Side-chain edits in a minibinder against a Pseudomonas DUF1652 protein

The starting design was a 76-residue minibinder that rested two helices against its target, a DUF1652 domain-containing protein from Pseudomonas. All structures and binding effects described here were model predictions, and experiments might show otherwise.

Target sequence: MQALGLCPLEMRQIIESEFLPLRCECLEEEGNTLMIRIHNPDTGQVDLSVSGIAHERFSSSRAILQLVGELRDELRHKQMPHAKAS

Starting binder sequence: SISEEDYQLFKIMVKTFRASLPRSKKTREEVKNKLLEEVKGFSKKQRKDFLRFFLKHSDPNNPDSVEFARQLRERV

Here is the predicted structure of the unmutated complex.
Amino acid sequence: MQALGLCPLEMRQIIESEFLPLRCECLEEEGNTLMIRIHNPDTGQVDLSVSGIAHERFSSSRAILQLVGELRDELRHKQMPHAKAS
Amino acid sequence: SISEEDYQLFKIMVKTFRASLPRSKKTREEVKNKLLEEVKGFSKKQRKDFLRFFLKHSDPNNPDSVEFARQLRERV
């Protein structure tokens, strides 16, 4: 499925660019969903992996902005000490 | 000035437009049309802000960029 008229490779590159310098992979799954995997730059281990992402999450620029923001929030939560809240 | 939310949205829209440039004419037209659909939901201020943002971040010598800017101008 194309998003905003782009092929999957082009759309994946846009998503991956929003997380640089972190290494981010956007992969297609069986069943026509997407997975986003973000790696720790120091260890290479996966810091965040989200699967089952519907293609509709890539259907507009605003949808993409929301997805990227949610993933960034999840990354910050995992990387922050639990005692720092506010 | 441009709000942070609008700035981030416009950045993604320009990245999408740029990604289409090395592709077929059909792809470039489809991307342009999809982006113009999103512009339909913009306020007058957002349309002016996006036009200005696009002009600042696009190649003035690229024919597709010139045409898209013209179409944005028509909608201001």

The binder's first helix laid Leu9, Ile12, Thr16 and Ala19 across a surface that included target Leu4, Leu6, Ser61, Ile64 and Leu65. Binder Glu5 paired with target Arg62, binder Lys11 and Lys15 with target Glu18, and binder Arg23, in a loop, with target Glu10. The second helix met the target's Leu4 to Leu6 loop and its Ser60 and Ser61. Each step edited the template, meaning the best design so far, and was judged against it.

The first step changed Gly41 to Leu in the binder's second helix and was predicted to leave binding about the same. Neither residue kept in touch with the target, so the added bulk had no evident partner. The template retained glycine.

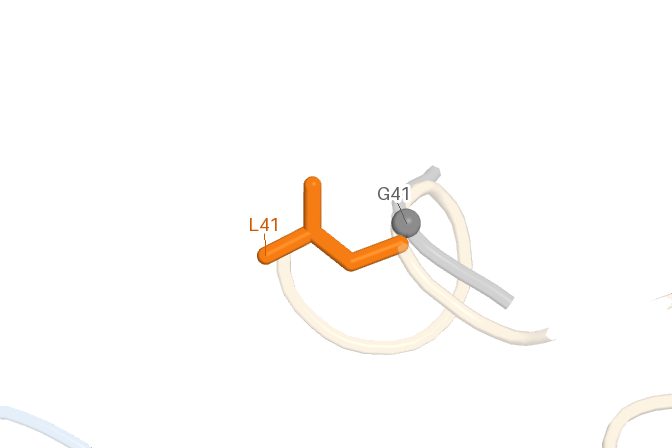
Gly41 to Leu, with no target residue near enough to draw; close-ups show the old side chain in gray, the new in orange and target residues in blue. Here and below, any dashes link polar atoms that lie close in one sampled model; only those that persist from model to model count as bonds in the text.

Glu38 to Met, in the same helix, was predicted to diminish binding sharply. The glutamate had lain against target Ser60 and Ser61, hydrogen bonding to Ser61 through both side chain and backbone. With methionine, the binder could not be placed reliably. Methionine has similar reach but no carboxylate, suggesting that the polar bonds mattered. The edit was dropped.

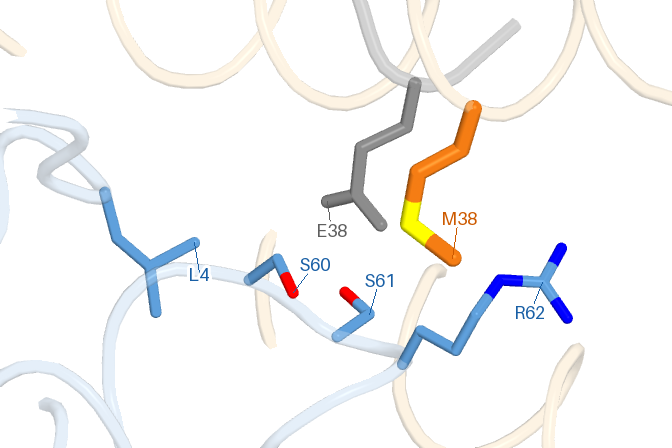
Glu38 to Met, with target Leu4, Ser60, Ser61 and Arg62.

Lys11 to Phe and Val31 to Ile, made together, were predicted to be damaging. Phenylalanine, in the first helix, gave up the salt bridge to target Glu18 and found no replacement. Isoleucine, in the second, still met target Leu6 but lost valine's contact with Gly5. Binder Ala19 and Glu30 also lost their packing against that loop. Either edit could have been responsible, and neither was kept.

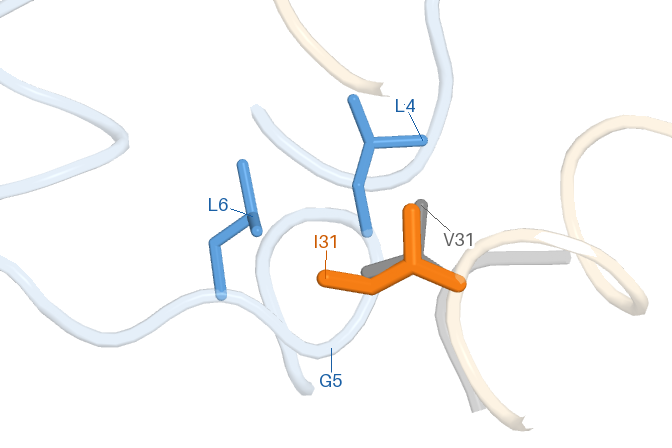
Val31 to Ile, with target Leu4, Gly5 and Leu6.

For Glu30 to Thr, in the second helix, no real change in binding was predicted. Glutamate had rested against target Gly5, which the shorter threonine only grazed. That contact apparently contributed little, and the template stayed as it was.

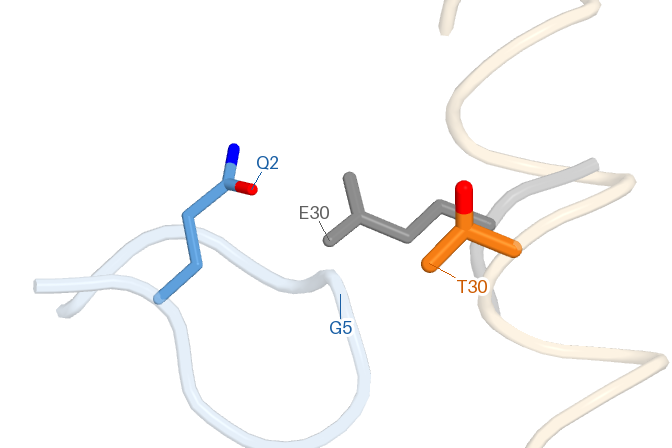
Glu30 to Thr, with target Gln2 and Gly5.

A charge reversal early in the first helix, Glu5 to Arg, was predicted to be tolerated. The salt bridge to target Arg62 disappeared, and the arginine lay against target Leu65 instead. Either the new contact offset the loss or the bridge had been worth little. Glutamate remained.

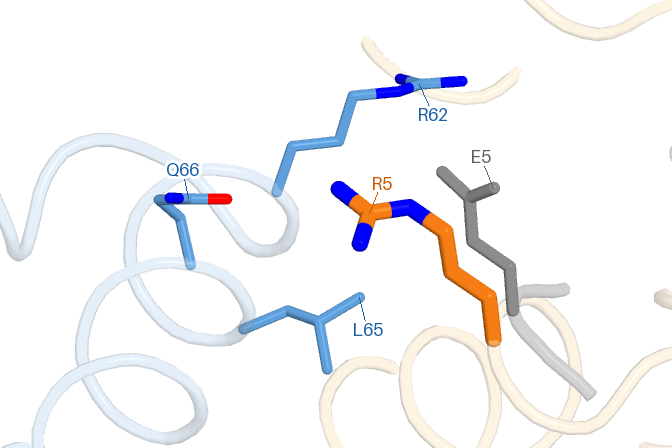
Glu5 to Arg, with target Arg62, Leu65 and Gln66.

Changing Ala19 to Asp in the first helix was predicted to diminish binding. Alanine had fitted against target Leu6, whereas aspartate merely brushed target Glu10, Gln13 and Ile14, and binder Lys11 lost its bridge to target Glu18. A short acidic side chain probably suited neither the nonpolar leucine nor the nearby negative charge of Glu10. The edit was set aside.

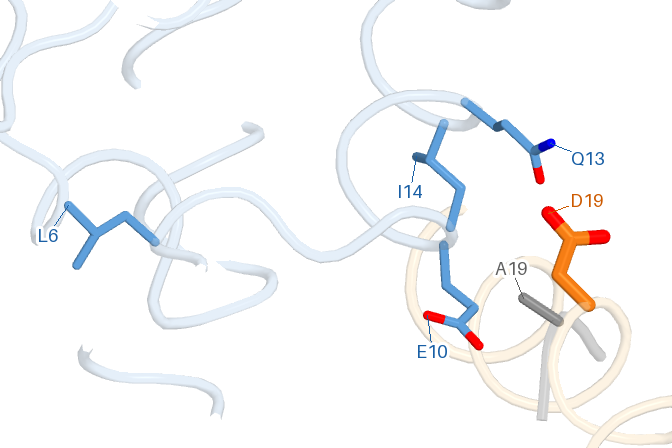
Ala19 to Asp, with target Leu6, Glu10, Gln13 and Ile14.

At the neighboring position, Ser20 to Phe was predicted to be severely damaging. Serine had made only glancing contact with target Leu6, and the variant yielded no dependable model of the complex. That slight contact did not explain the loss, though the large ring may have crowded the interface or the binder's own fold. Serine stayed.

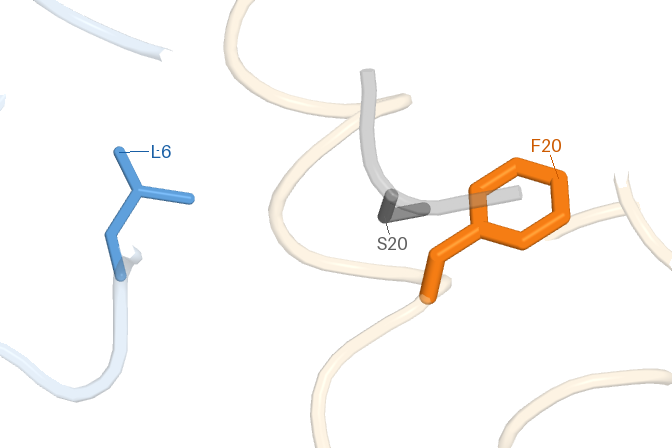
Ser20 to Phe, with target Leu6.

The next step, Lys15 to Gln in the first helix, was predicted to diminish binding. Lysine had hydrogen bonded to target Ser17 and formed a salt bridge with Glu18. Glutamine, shorter and uncharged, only skimmed those residues and Ile14. The site appeared to favor a long, positive side chain, and lysine was retained.

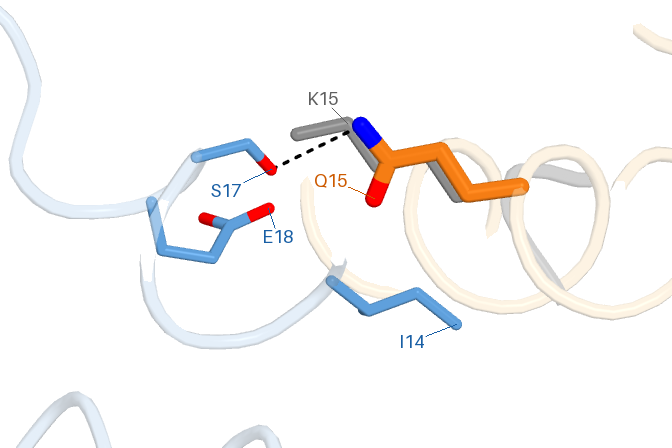
Lys15 to Gln, with target Ile14, Ser17 and Glu18.

Lys15 to Arg was then combined with Arg23 to Pro, and the pair was predicted to diminish binding greatly. Arg15 preserved the bonds to target Ser17 and Glu18, while Pro23 lost the packing and salt bridge with target Glu10. Suspicion fell more naturally on the proline, which also restricts a loop's backbone, but the effects could not be separated. Both edits were discarded.

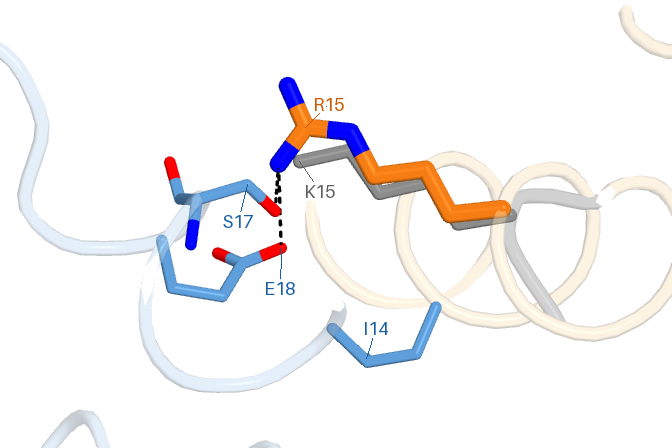
Lys15 to Arg, with target Ile14, Ser17 and Glu18.

Ile12 to Leu with Lys34 to Arg was predicted to be tolerated, without a gain. Leucine, in the first helix, covered target Ser61, Ile64 and Leu65 as isoleucine had. Arginine, in the second, took lysine's place against target Leu4. Both edits conserved the local chemistry, and the accompanying loss of binder Lys11's bridge to target Glu18 carried no obvious cost. The template was unchanged.

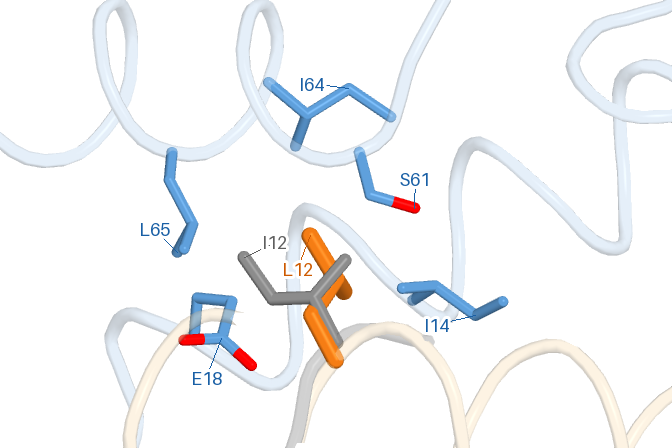
Ile12 to Leu, with target Ile14, Glu18, Ser61, Ile64 and Leu65.

Glu38 to Leu was predicted to be highly damaging. As with methionine, no trustworthy bound arrangement emerged once the glutamate that bonded to target Ser61 was gone. Similar results from a flexible and a branched nonpolar side chain strengthened the inference that this site needed a hydrogen bond acceptor. Glutamate was kept.

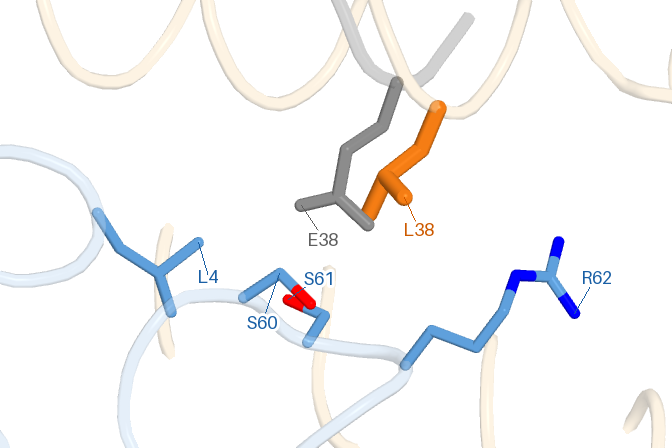
Glu38 to Leu, with target Leu4, Ser60, Ser61 and Arg62.

The loop edit Arg23 to Gly was predicted to boost binding. It removed the packing and salt bridge with target Glu10 and put nothing in their place, so the contacts did not explain the gain. Glycine may have let the loop adopt a more comfortable shape. The result also made the missing bridge an unlikely explanation for the earlier Pro23 variant's outcome. This design became the template.

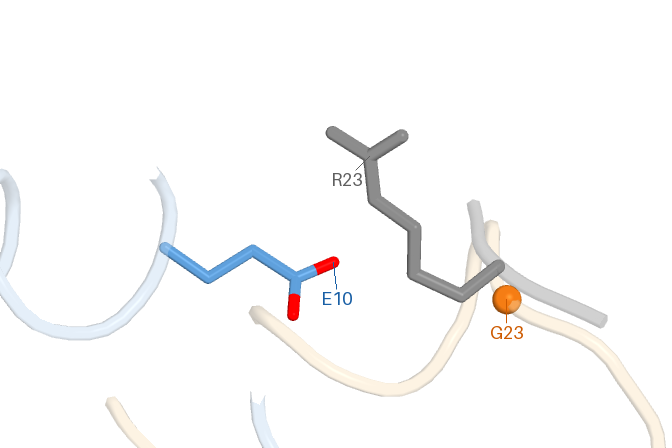
Arg23 to Gly, with target Glu10.

On that template, Thr16 to Val in the first helix was predicted to be advantageous. Threonine had sat against target Leu4 and Leu6; valine held both and added Ile14. The two side chains have nearly the same shape, but valine carries a methyl in place of the hydroxyl, which probably suited these nonpolar neighbors better. The gain came although binder Lys11 lost its bridge to target Glu18. Val16 was carried forward.

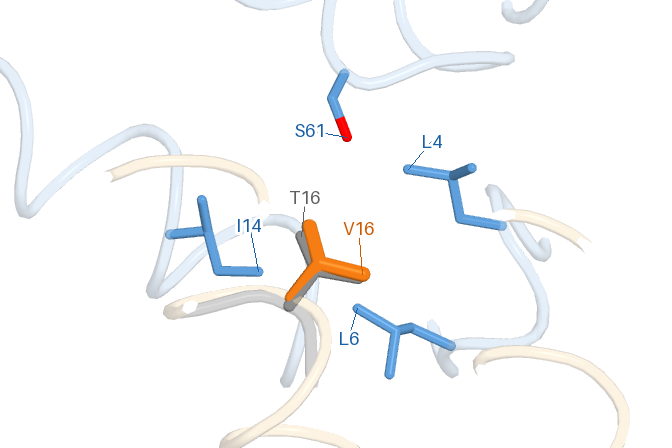
Thr16 to Val, with target Leu4, Leu6, Ile14 and Ser61.

Two edits in the second helix, Lys34 to Arg and Lys40 to Pro, were together predicted to boost binding. Arginine stayed against target Leu4 and added a hydrogen bond to the backbone of target Ser59. Neither residue at position 40 engaged the target. Elsewhere, binder Met13 came to rest on target Ser61, and binder Lys11 regained target Glu18 while approaching the like charge of Arg72.

The new hydrogen bond was a plausible contributor, but Arg34 had brought neither that bond nor a gain when paired with Leu12. Proline might have reshaped the helix, so the credit belonged to the pair. Both entered the template.

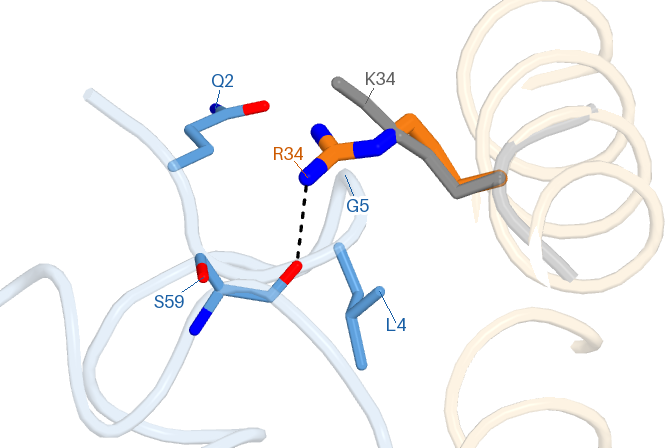
Lys34 to Arg, with target Gln2, Leu4, Gly5 and Ser59.

With Glu30 to Pro, binding was predicted to diminish. The contact with target Gly5 gave way to a faint one with Leu4. Because threonine had loosened the Gly5 contact harmlessly in an earlier template, a likelier cause was proline itself, which lacks a backbone NH and may have distorted the second helix here. The edit was not adopted.

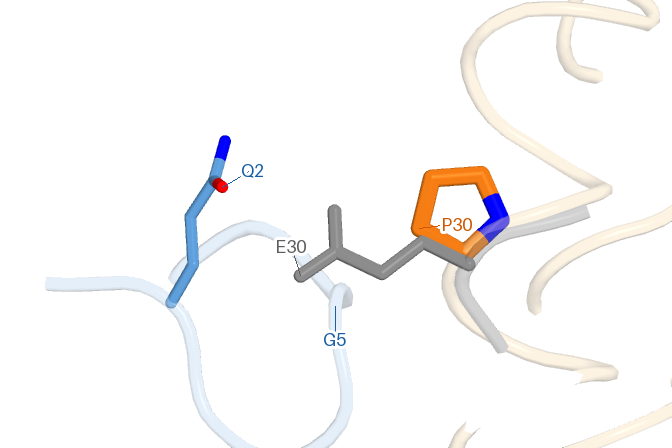
Glu30 to Pro, with target Gln2 and Gly5.

Glu5 to Leu was predicted to diminish binding drastically. In this template the glutamate no longer bridged to target Arg62 and only brushed Leu65, yet the leucine variant could not be positioned with confidence. The contacts offered no explanation. Since arginine had been tolerated earlier, the position may have needed a polar residue more than a particular charge. The template kept Glu5.

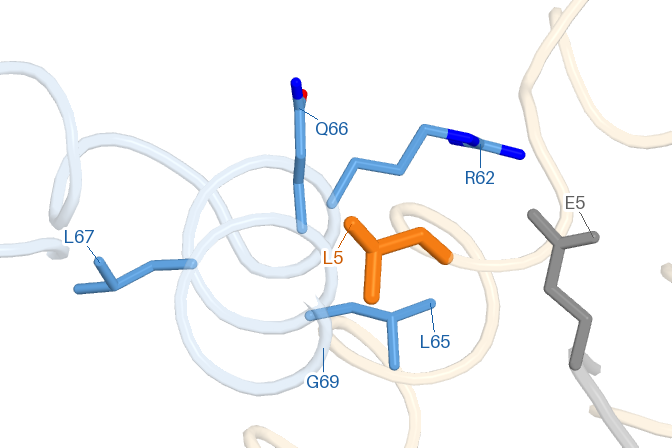
Glu5 to Leu, laid onto the earlier design's pose, with target Arg62, Leu65, Gln66, Leu67 and Gly69.

Ala19 to Lys was predicted to have little effect on binding. Lysine maintained alanine's contact with target Leu6, extended along Glu10 and Ile14, and hydrogen bonded to Gln13. Unlike aspartate, it offered a nonpolar stem and a charge compatible with Glu10, which may explain why it was accommodated. The extra contacts brought no advantage, and alanine stayed.

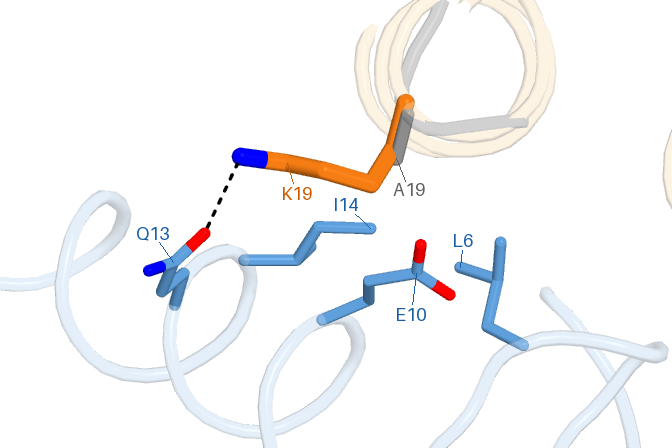
Ala19 to Lys, with target Leu6, Glu10, Gln13 and Ile14.

The best design overall carried Thr16 to Val, Arg23 to Gly, Lys34 to Arg and Lys40 to Pro. It was predicted to bind far better than the starting design, and its interface was modelled with confidence.

Final binder sequence: SISEEDYQLFKIMVKVFRASLPGSKKTREEVKNRLLEEVPGFSKKQRKDFLRFFLKHSDPNNPDSVEFARQLRERV

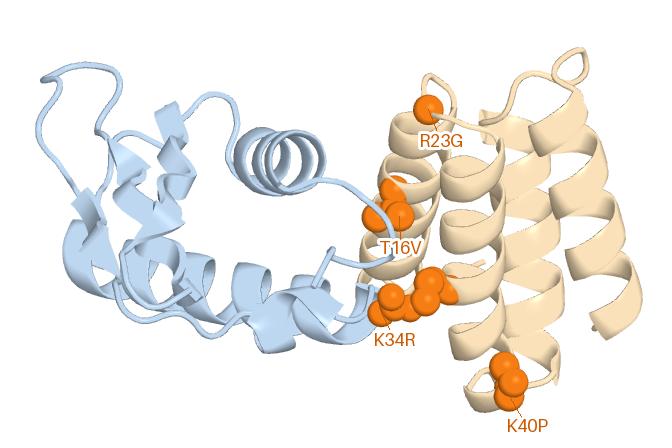
The final complex, with the target in pale blue, the binder in pale orange and the side chains that differ from the start as orange spheres.

For this target, the predictions favored a nonpolar center flanked by specific polar bonds. Binder Val16 suited target Leu4, Leu6 and Ile14, while isoleucine or leucine at position 12 covered target Ser61, Ile64 and Leu65. Binder Leu9, Met13, Ala19 and Val31 completed the packing, although Leu9 and Met13 were never varied. The clearest polar preferences were Glu38, bonded to target Ser61 and the Arg62 backbone, and a positive residue at position 15, facing target Ser17 and Glu18. Glycine was favored at binder position 23, and Arg34 in company with Pro40.

The predictions argued against nonpolar replacements for binder Glu38, leucine at position 5, glutamine at 15, aspartate at 19, a bulky ring at 20 and proline at 30. Proline at 23 and the pairing of Phe11 with Ile31 remained suspect. Salt bridges to target Glu10 and Arg62, and the one from binder Lys11, appeared dispensable, so the predictions favored protecting the bonds of Lys15 and Glu38 and matching the nonpolar patch over simply adding contacts.